An aspartate lies on the exposed β-sheet of ribosomal protein uL5 from Clostridium botulinum, a negative charge set among aliphatic side chains. This large-subunit protein is the target, and the binder is a helical miniprotein of 73 residues that covers the sheet and the loops beside it.

Target sequence: MMPRLQEKYEKEVVSALMDKFGYKNIMEVPKLEKIVINMGVGEAKENQKSLEAAVEDLAKITGQKPILTKAKKSVANFKIREDMPLGCKVTLRKQNMYEFADKLINVALPRVRDFSGVSSKSFDGRGNYAIGIKEQLIFPEIEFDKIDKIRGMDIIFVTTAKTDEEARELLRFLGMPFAR

Starting binder: DREAAFRAASPEERERALRLFAELQAGFWLLAERGTEEEFRRHLAAQLRFLERGDPADWEEGIRVVRDFKRRQ

This is the structural model for those sequences.
Amino acid sequence: MMPRLQEKYEKEVVSALMDKFGYKNIMEVPKLEKIVINMGVGEAKENQKSLEAAVEDLAKITGQKPILTKAKKSVANFKIREDMPLGCKVTLRKQNMYEFADKLINVALPRVRDFSGVSSKSFDGRGNYAIGIKEQLIFPEIEFDKIDKIRGMDIIFVTTAKTDEEARELLRFLGMPFAR
Amino acid sequence: DREAAFRAASPEERERALRLFAELQAGFWLLAERGTEEEFRRHLAAQLRFLERGDPADWEEGIRVVRDFKRRQ
Repeated sequence: MMPRLQEKYEKEVVSALMDKFGYKNIMEVPKLEKIVINMGVGEAKENQKSLEAAVEDLAKITGQKPILTKAKKSVANFKIREDMPLGCKVTLRKQNMYEFADKLINVALPRVRDFSGVSSKSFDGRGNYAIGIKEQLIFPEIEFDKIDKIRGMDIIFVTTAKTDEEARELLRFLGMPFAR
Repeated sequence: DREAAFRAASPEERERALRLFAELQAGFWLLAERGTEEEFRRHLAAQLRFLERGDPADWEEGIRVVRDFKRRQ
């Protein structure tokens, strides 16, 4: 079964983007490429257990097994050994990407206390957008009584858009609750 | 493998690695709220390249953007 947000993209968002930006063919229309989610685990005194807990949280939230983030070669200026784990990440594509986006937009973000929207300016100049989540508890898969600590994550929407304006409208039509 | 290497590292090495990477993530949030659009753009681009490729140069670029921002405050 197709994710409902993917169906919305195909049936509604493509046409809206074509109308707004005047694309000549459907291949020019921006789309989500992937979602990259990264969790750092900076607690100095709880090194190994904190990393394992972050992996478990991210796996529950995304339904996909995370991989460890690492530097591929040593970083002498920071005294970091090659391949030392720094945190964990997951890259979501296709159906998992749309399912996560739908959950984030329509389930998790509304649970943020005093939620007033996400920034409309957090783009990288190349059509990629990122938001920080400060508490993993906004996701329904995470039970307050069973977590070891509150931890945040960065959620990066990678798009095929060539400009931030096109990416912003893509996300807005998908339901991203921009502030202002 | 990677988990075995982490477990073999001294407590100080593990603490440093985790702290530095958390600096990158916390800097992302700080720049999103208080940085210029250029600072955020540079940091996000560097972070994404690092997450995809693991190149220390991208990690160092991301941290440098955050530290330069803090120096200007």

All structures and outcomes below are predictions from a structural model, plausible but untested by experiment. Each round changes the parent, meaning the best design so far.

## Round 1: F28I

F28I gives a large predicted gain and becomes the parent. On the binder's second helix, Ile28 rests against target Ala130, Ile131 and the sheet's aspartate, Asp154, just as the phenylalanine did. Since the partners are the same, the smaller, branched side chain may simply fit the sheet better. Elsewhere, binder Gln25 reaches target Met153, and binder Glu37 forms a salt bridge with target Lys121.

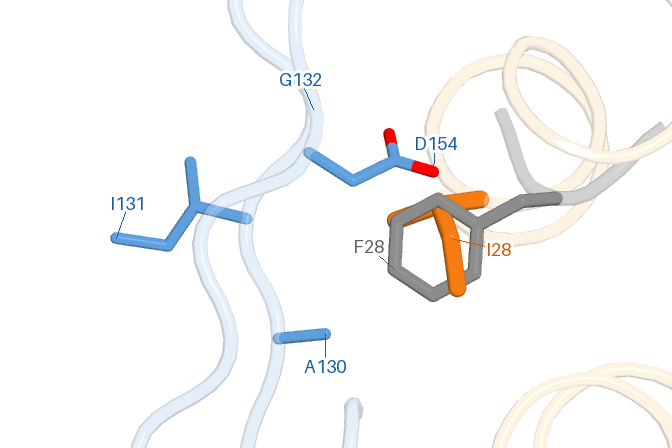
F28I beside target Ala130, Ile131 and Asp154, with the old side chain gray, the new one orange and target residues blue. Dashes in these pictures mark polar contacts in a single prediction; the discussion ignores those that don't recur across predictions.

## Round 2: F21Y+Q47K

F21Y+Q47K is expected to reduce affinity and is dropped. Binder Phe21 lies against target Asn38, Gly40, Thr69, Leu86 and Gly87; tyrosine hydrogen-bonds to Asn38 and Thr69 but leaves Gly87. On the third helix, binder Lys47 trades glutamine's hydrogen bonds to target Asn38 and Asp154 for a salt bridge with the latter. Burying a hydroxyl or a charge may cost more than these bonds return, though neither change is tested alone.

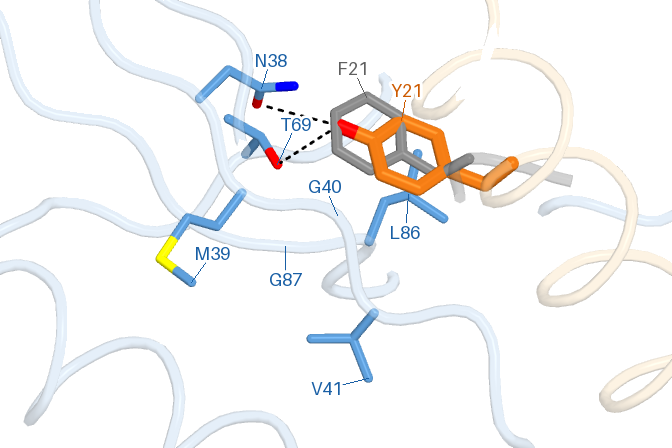
F21Y among target Asn38, Gly40, Thr69, Leu86 and Gly87.

## Round 3: E13Q+L20W

E13Q+L20W is a poorer predicted binder, so the parent stays. On the second helix, neutral Gln13 gives up the salt bridge to target Arg81 and touches target Lys79, which binder Arg16 releases. Binder Trp20 meets only target Phe78, as leucine did. The lost charge pair is a plausible cause, as is bulk that finds no new partner.

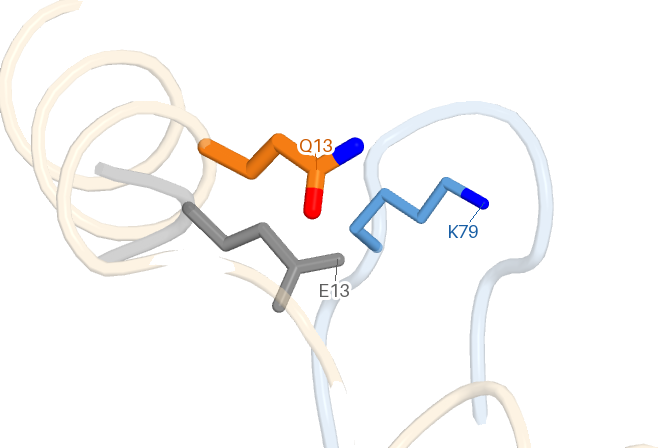
E13Q near target Lys79, with the old binder laid onto the new pose.

## Round 4: E37Q+P56L

E37Q+P56L brings a predicted loss and is set aside. Binder Gln37 replaces the salt bridge to target Lys121 with a hydrogen bond to its backbone. Binder Leu56 keeps proline's contacts with target Lys73 and Val75 and adds Ala71 and Ser74. Despite that wider reach, the rigid proline may better suit the start of the fourth helix.

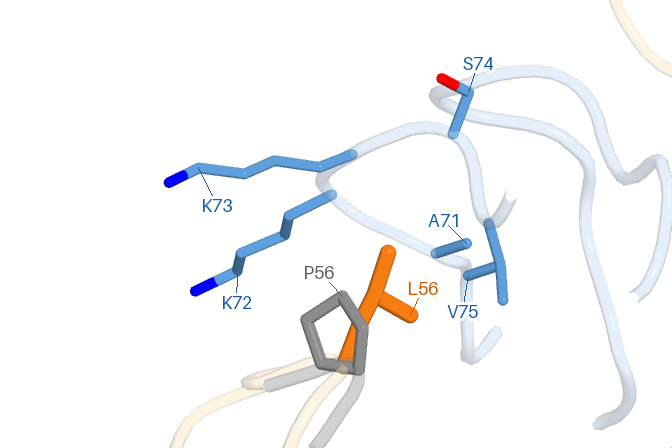
P56L against the target loop from Ala71 to Val75.

## Round 5: L44N+E60F

L44N+E60F is predicted to destabilize the complex severely and is rejected. The variant cannot be placed reliably on the target, so only the old contacts offer clues. Binder Leu44 sits among target Phe123, Asp124, Tyr129, Ala130 and Ile156, while binder Glu60 touches target Val75 and Phe78 and hydrogen-bonds to Asn77. A polar asparagine probably suits the largely hydrophobic leucine site poorly, but either change could contribute.

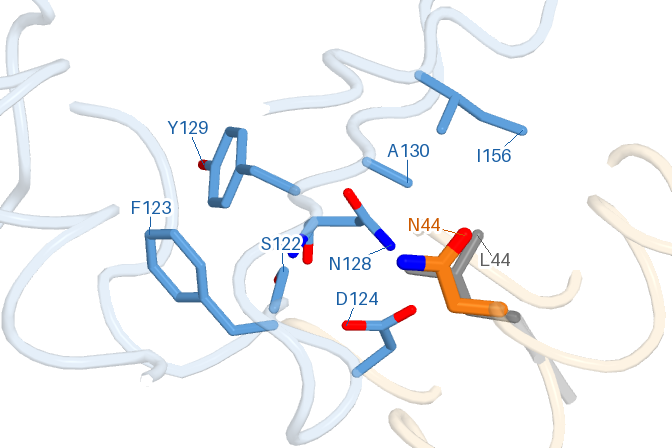
L44N with target Phe123, Asp124, Tyr129, Ala130 and Ile156.

## Round 6: E15R

E15R leaves predicted affinity about level and is not kept. Binder Arg15, on the second helix, still touches target Ala44, now also bonding to its backbone and reaching target Lys45. Meanwhile, binder Arg16 loses its hold on target Lys79, so the gains and losses may cancel.

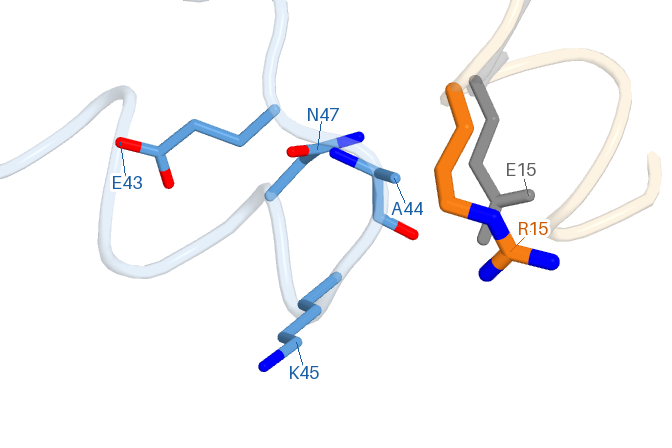
E15R next to target Glu43, Ala44, Lys45 and Asn47.

## Round 7: L51Y

L51Y makes a poorer predicted binder, and the leucine is retained. Late in the third helix, binder Leu51 touches target Asn38, and its backbone bonds to target Lys89. Tyrosine spreads onto target Val36, Thr69 and Ile156 and hydrogen-bonds to Asn38, but the backbone bond disappears. So do binder Gln47's bond to target Asn38 and binder Glu52's salt bridge with target Lys34, suggesting that the ring displaces its neighbours.

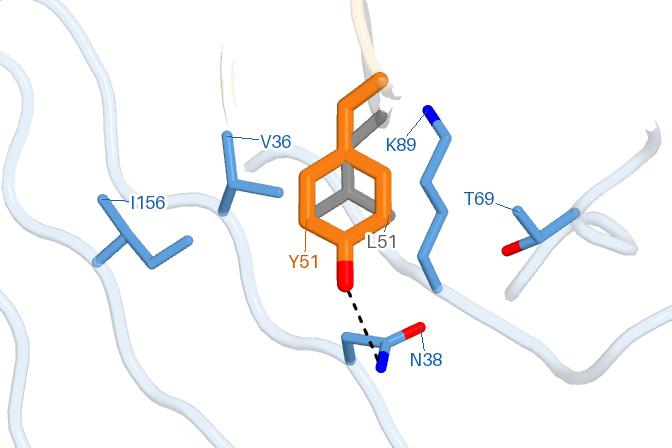
L51Y among target Val36, Asn38, Thr69, Lys89 and Ile156.

## Round 8: R2P+A45T

R2P+A45T is expected to enhance affinity, and both changes carry forward. Near the binder's N-terminus, Arg2 has no consistent partner in the parent, whereas Pro2 rests on target Pro85. On the third helix, Ala45 only grazes target Asp124, while Thr45 hydrogen-bonds to target Arg126. Binder Phe6 also gains target Asn47 and Met84. The N-terminal end may be better seated, although the credit cannot be divided.

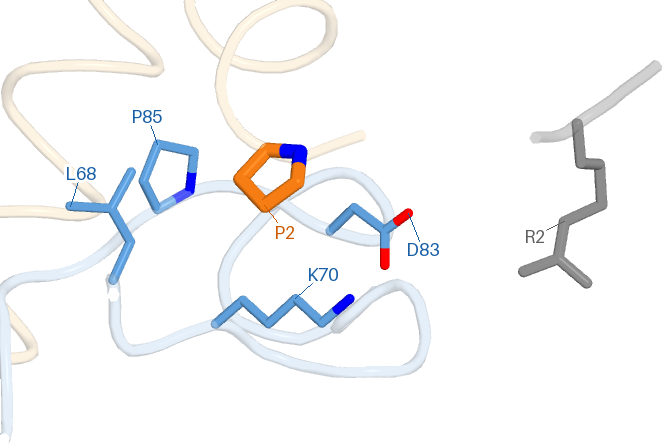
R2P near target Leu68, Lys70, Asp83 and Pro85, with the old binder laid onto the new pose.

## Round 9: L18T

With L18T comes a predicted loss, leaving the parent in place. Binder Leu18, on the second helix, spans target Val41, Asn47 and Leu86, but threonine reaches only Val41. The shorter, more polar side chain probably leaves this mostly hydrophobic patch underfilled.

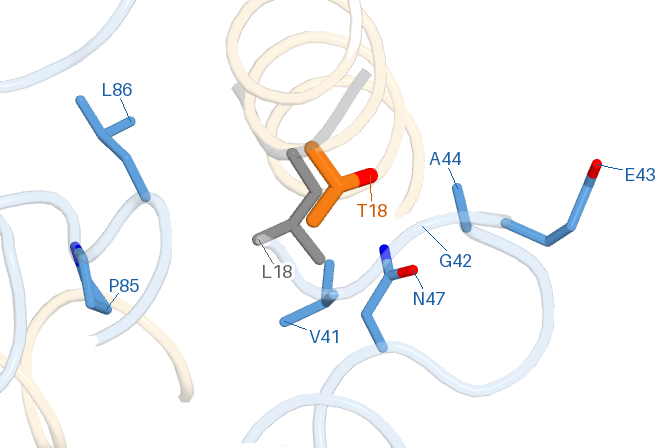
L18T facing target Val41, Asn47 and Leu86.

## Round 10: A32T+L51R

A32T+L51R is expected to reduce affinity sharply and is discarded. Binder Thr32 hydrogen-bonds to target Ser122, which alanine hardly reached. Binder Arg51 keeps the backbone bond to target Lys89 and bonds to target Asn38, but loses leucine's contact with target Val36. As with tyrosine, a larger, more polar side chain may be unwelcome here, though a cost from Thr32 cannot be excluded.

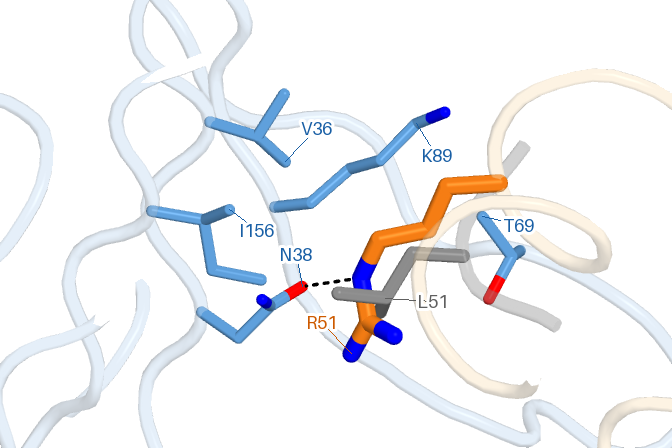
L51R beside target Val36, Asn38 and Lys89.

## Round 11: E3W+R53E

E3W+R53E is predicted to stabilize the complex and becomes the parent. On the binder's first helix, Glu3 has no lasting contact, whereas Trp3 lies across target Gln48, Leu51, Glu52 and Leu68. Binder Glu53 makes a backbone hydrogen bond to target Lys72, which arginine only brushed. Surface buried by the indole and a more compatible charge near the lysine could both help.

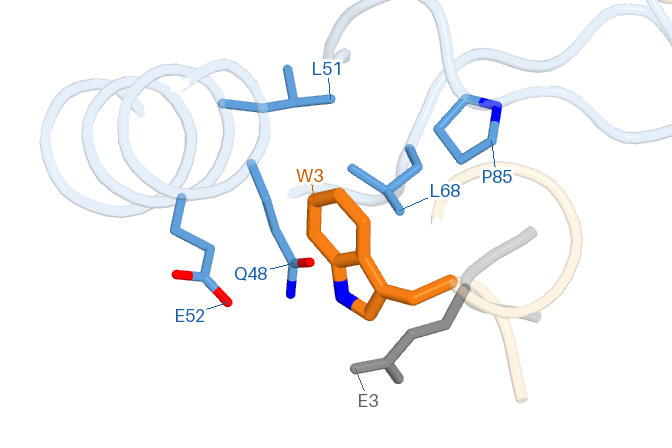
E3W against target Gln48, Leu51, Glu52 and Leu68.

## Round 12: E37Q

E37Q alone is predicted to be roughly neutral and is not adopted. In this parent, binder Glu37 touches target Lys121 without a salt bridge; glutamine keeps the contact and adds a bond to the lysine's backbone. This points toward P56L as the liability in round 4, although the parent then was different.

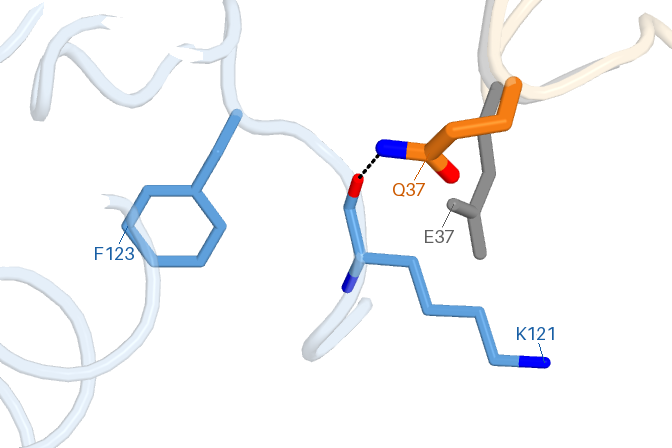
E37Q near target Lys121 and Phe123.

## Round 13: R16W+T45R

R16W+T45R is predicted to destabilize the complex, and neither change is kept. Binder Trp16 retains arginine's bond to the backbone of target Phe78 but loses target Lys79 and Ile80. Binder Thr45 makes only glancing contact in this parent; Arg45 bonds to the backbone of target Asp124 but brings its charge close to target Arg126. A looser grip on the loop, repulsion, or both may be responsible.

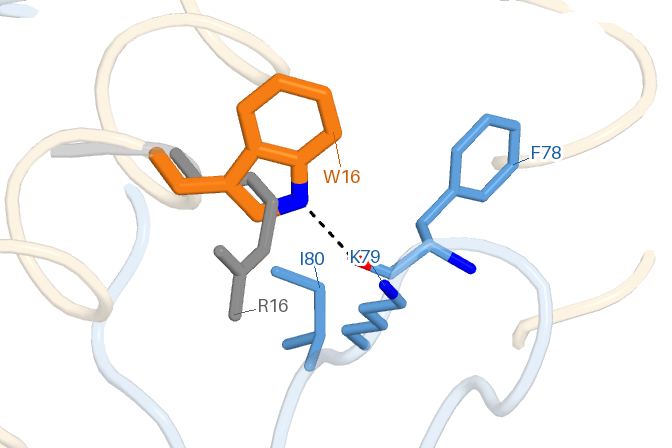
R16W alongside target Phe78, Lys79 and Ile80.

## Round 14: W29A+W59F

W29A+W59F makes little difference to predicted binding, so the parent stands. Binder Ala29 touches target Gly132 in place of tryptophan's partner, Lys134. On the fourth helix, Phe59 keeps target Val75, Phe78 and Ile80 while losing Ala71 and Leu86. Neither indole seems essential, though a new bond from binder Gln25 to target Asp154 may compensate.

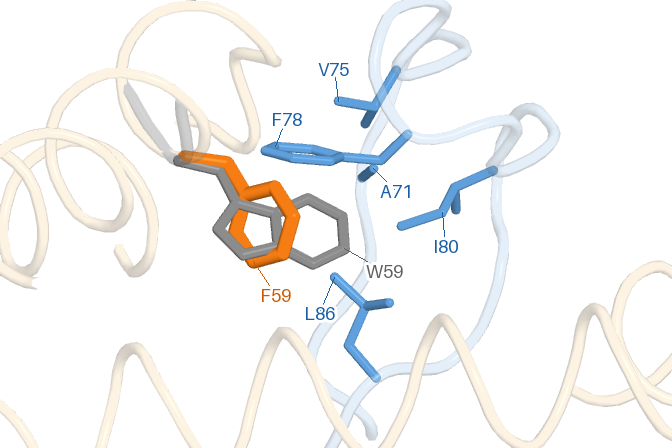
W59F among target Ala71, Val75, Phe78, Ile80 and Leu86.

## Round 15: L20N+P56A

L20N+P56A yields a predicted loss and is not carried forward. Binder Asn20 still meets target Phe78, but offers the ring a polar amide in place of a hydrocarbon. Binder Ala56 only skims target Lys73 and Val75, where proline sat closely. Weaker nonpolar packing at either site could explain the result.

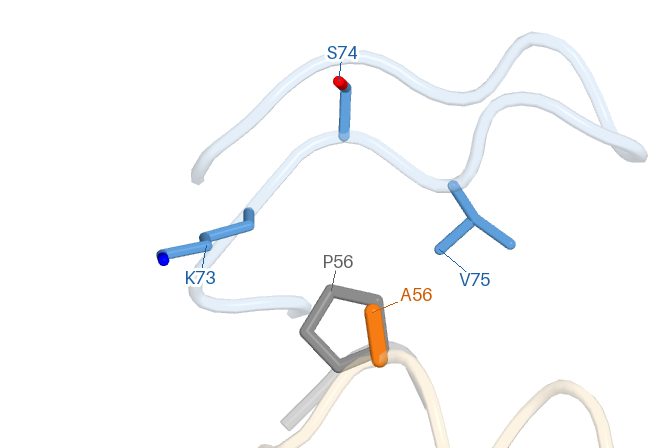
P56A beside target Lys73, Ser74 and Val75.

## The resulting design

The best design comes from round 11. It carries R2P+E3W+F28I+A45T+R53E and shows a large predicted gain over the start.

Final binder: DPWAAFRAASPEERERALRLFAELQAGIWLLAERGTEEEFRRHLTAQLRFLEEGDPADWEEGIRVVRDFKRRQ

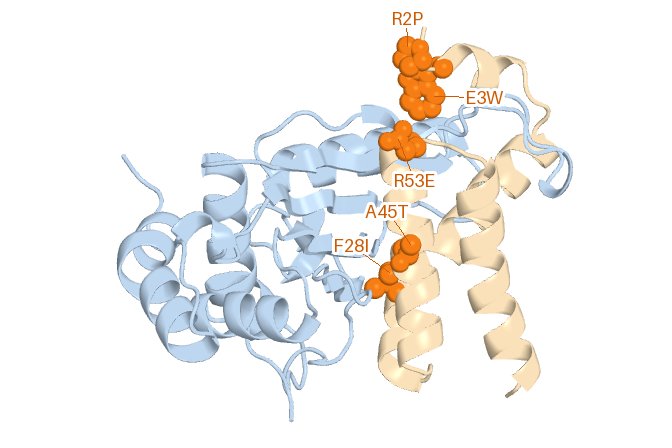
The final complex, with the target pale blue, the binder pale orange and side chains that differ from the start as orange spheres.

The predictions favor closely fitted hydrophobic side chains on the binder's two central helices. Single changes give the clearest evidence: isoleucine over phenylalanine at 28, leucine over threonine at 18, and leucine over tyrosine at 51. Paired changes suggest, less directly, keeping binder Leu20, Phe21, Leu44 and Pro56, along with a neutral Gln47 bridging target Asn38 and Asp154.

At the rim, they favor binder Glu13 and Arg16 against the target stretch from Phe78 to Arg81, as well as the binder pairs Pro2 with Thr45 and Trp3 with Glu53. Binder positions 15, 29 and 37 appear tolerant, and 59 seems to accept a smaller aromatic ring. The predictions argue against polar or charged groups at the hydrophobic positions, a positive charge near target Arg126, and extra bulk that gains contacts at its neighbours' expense.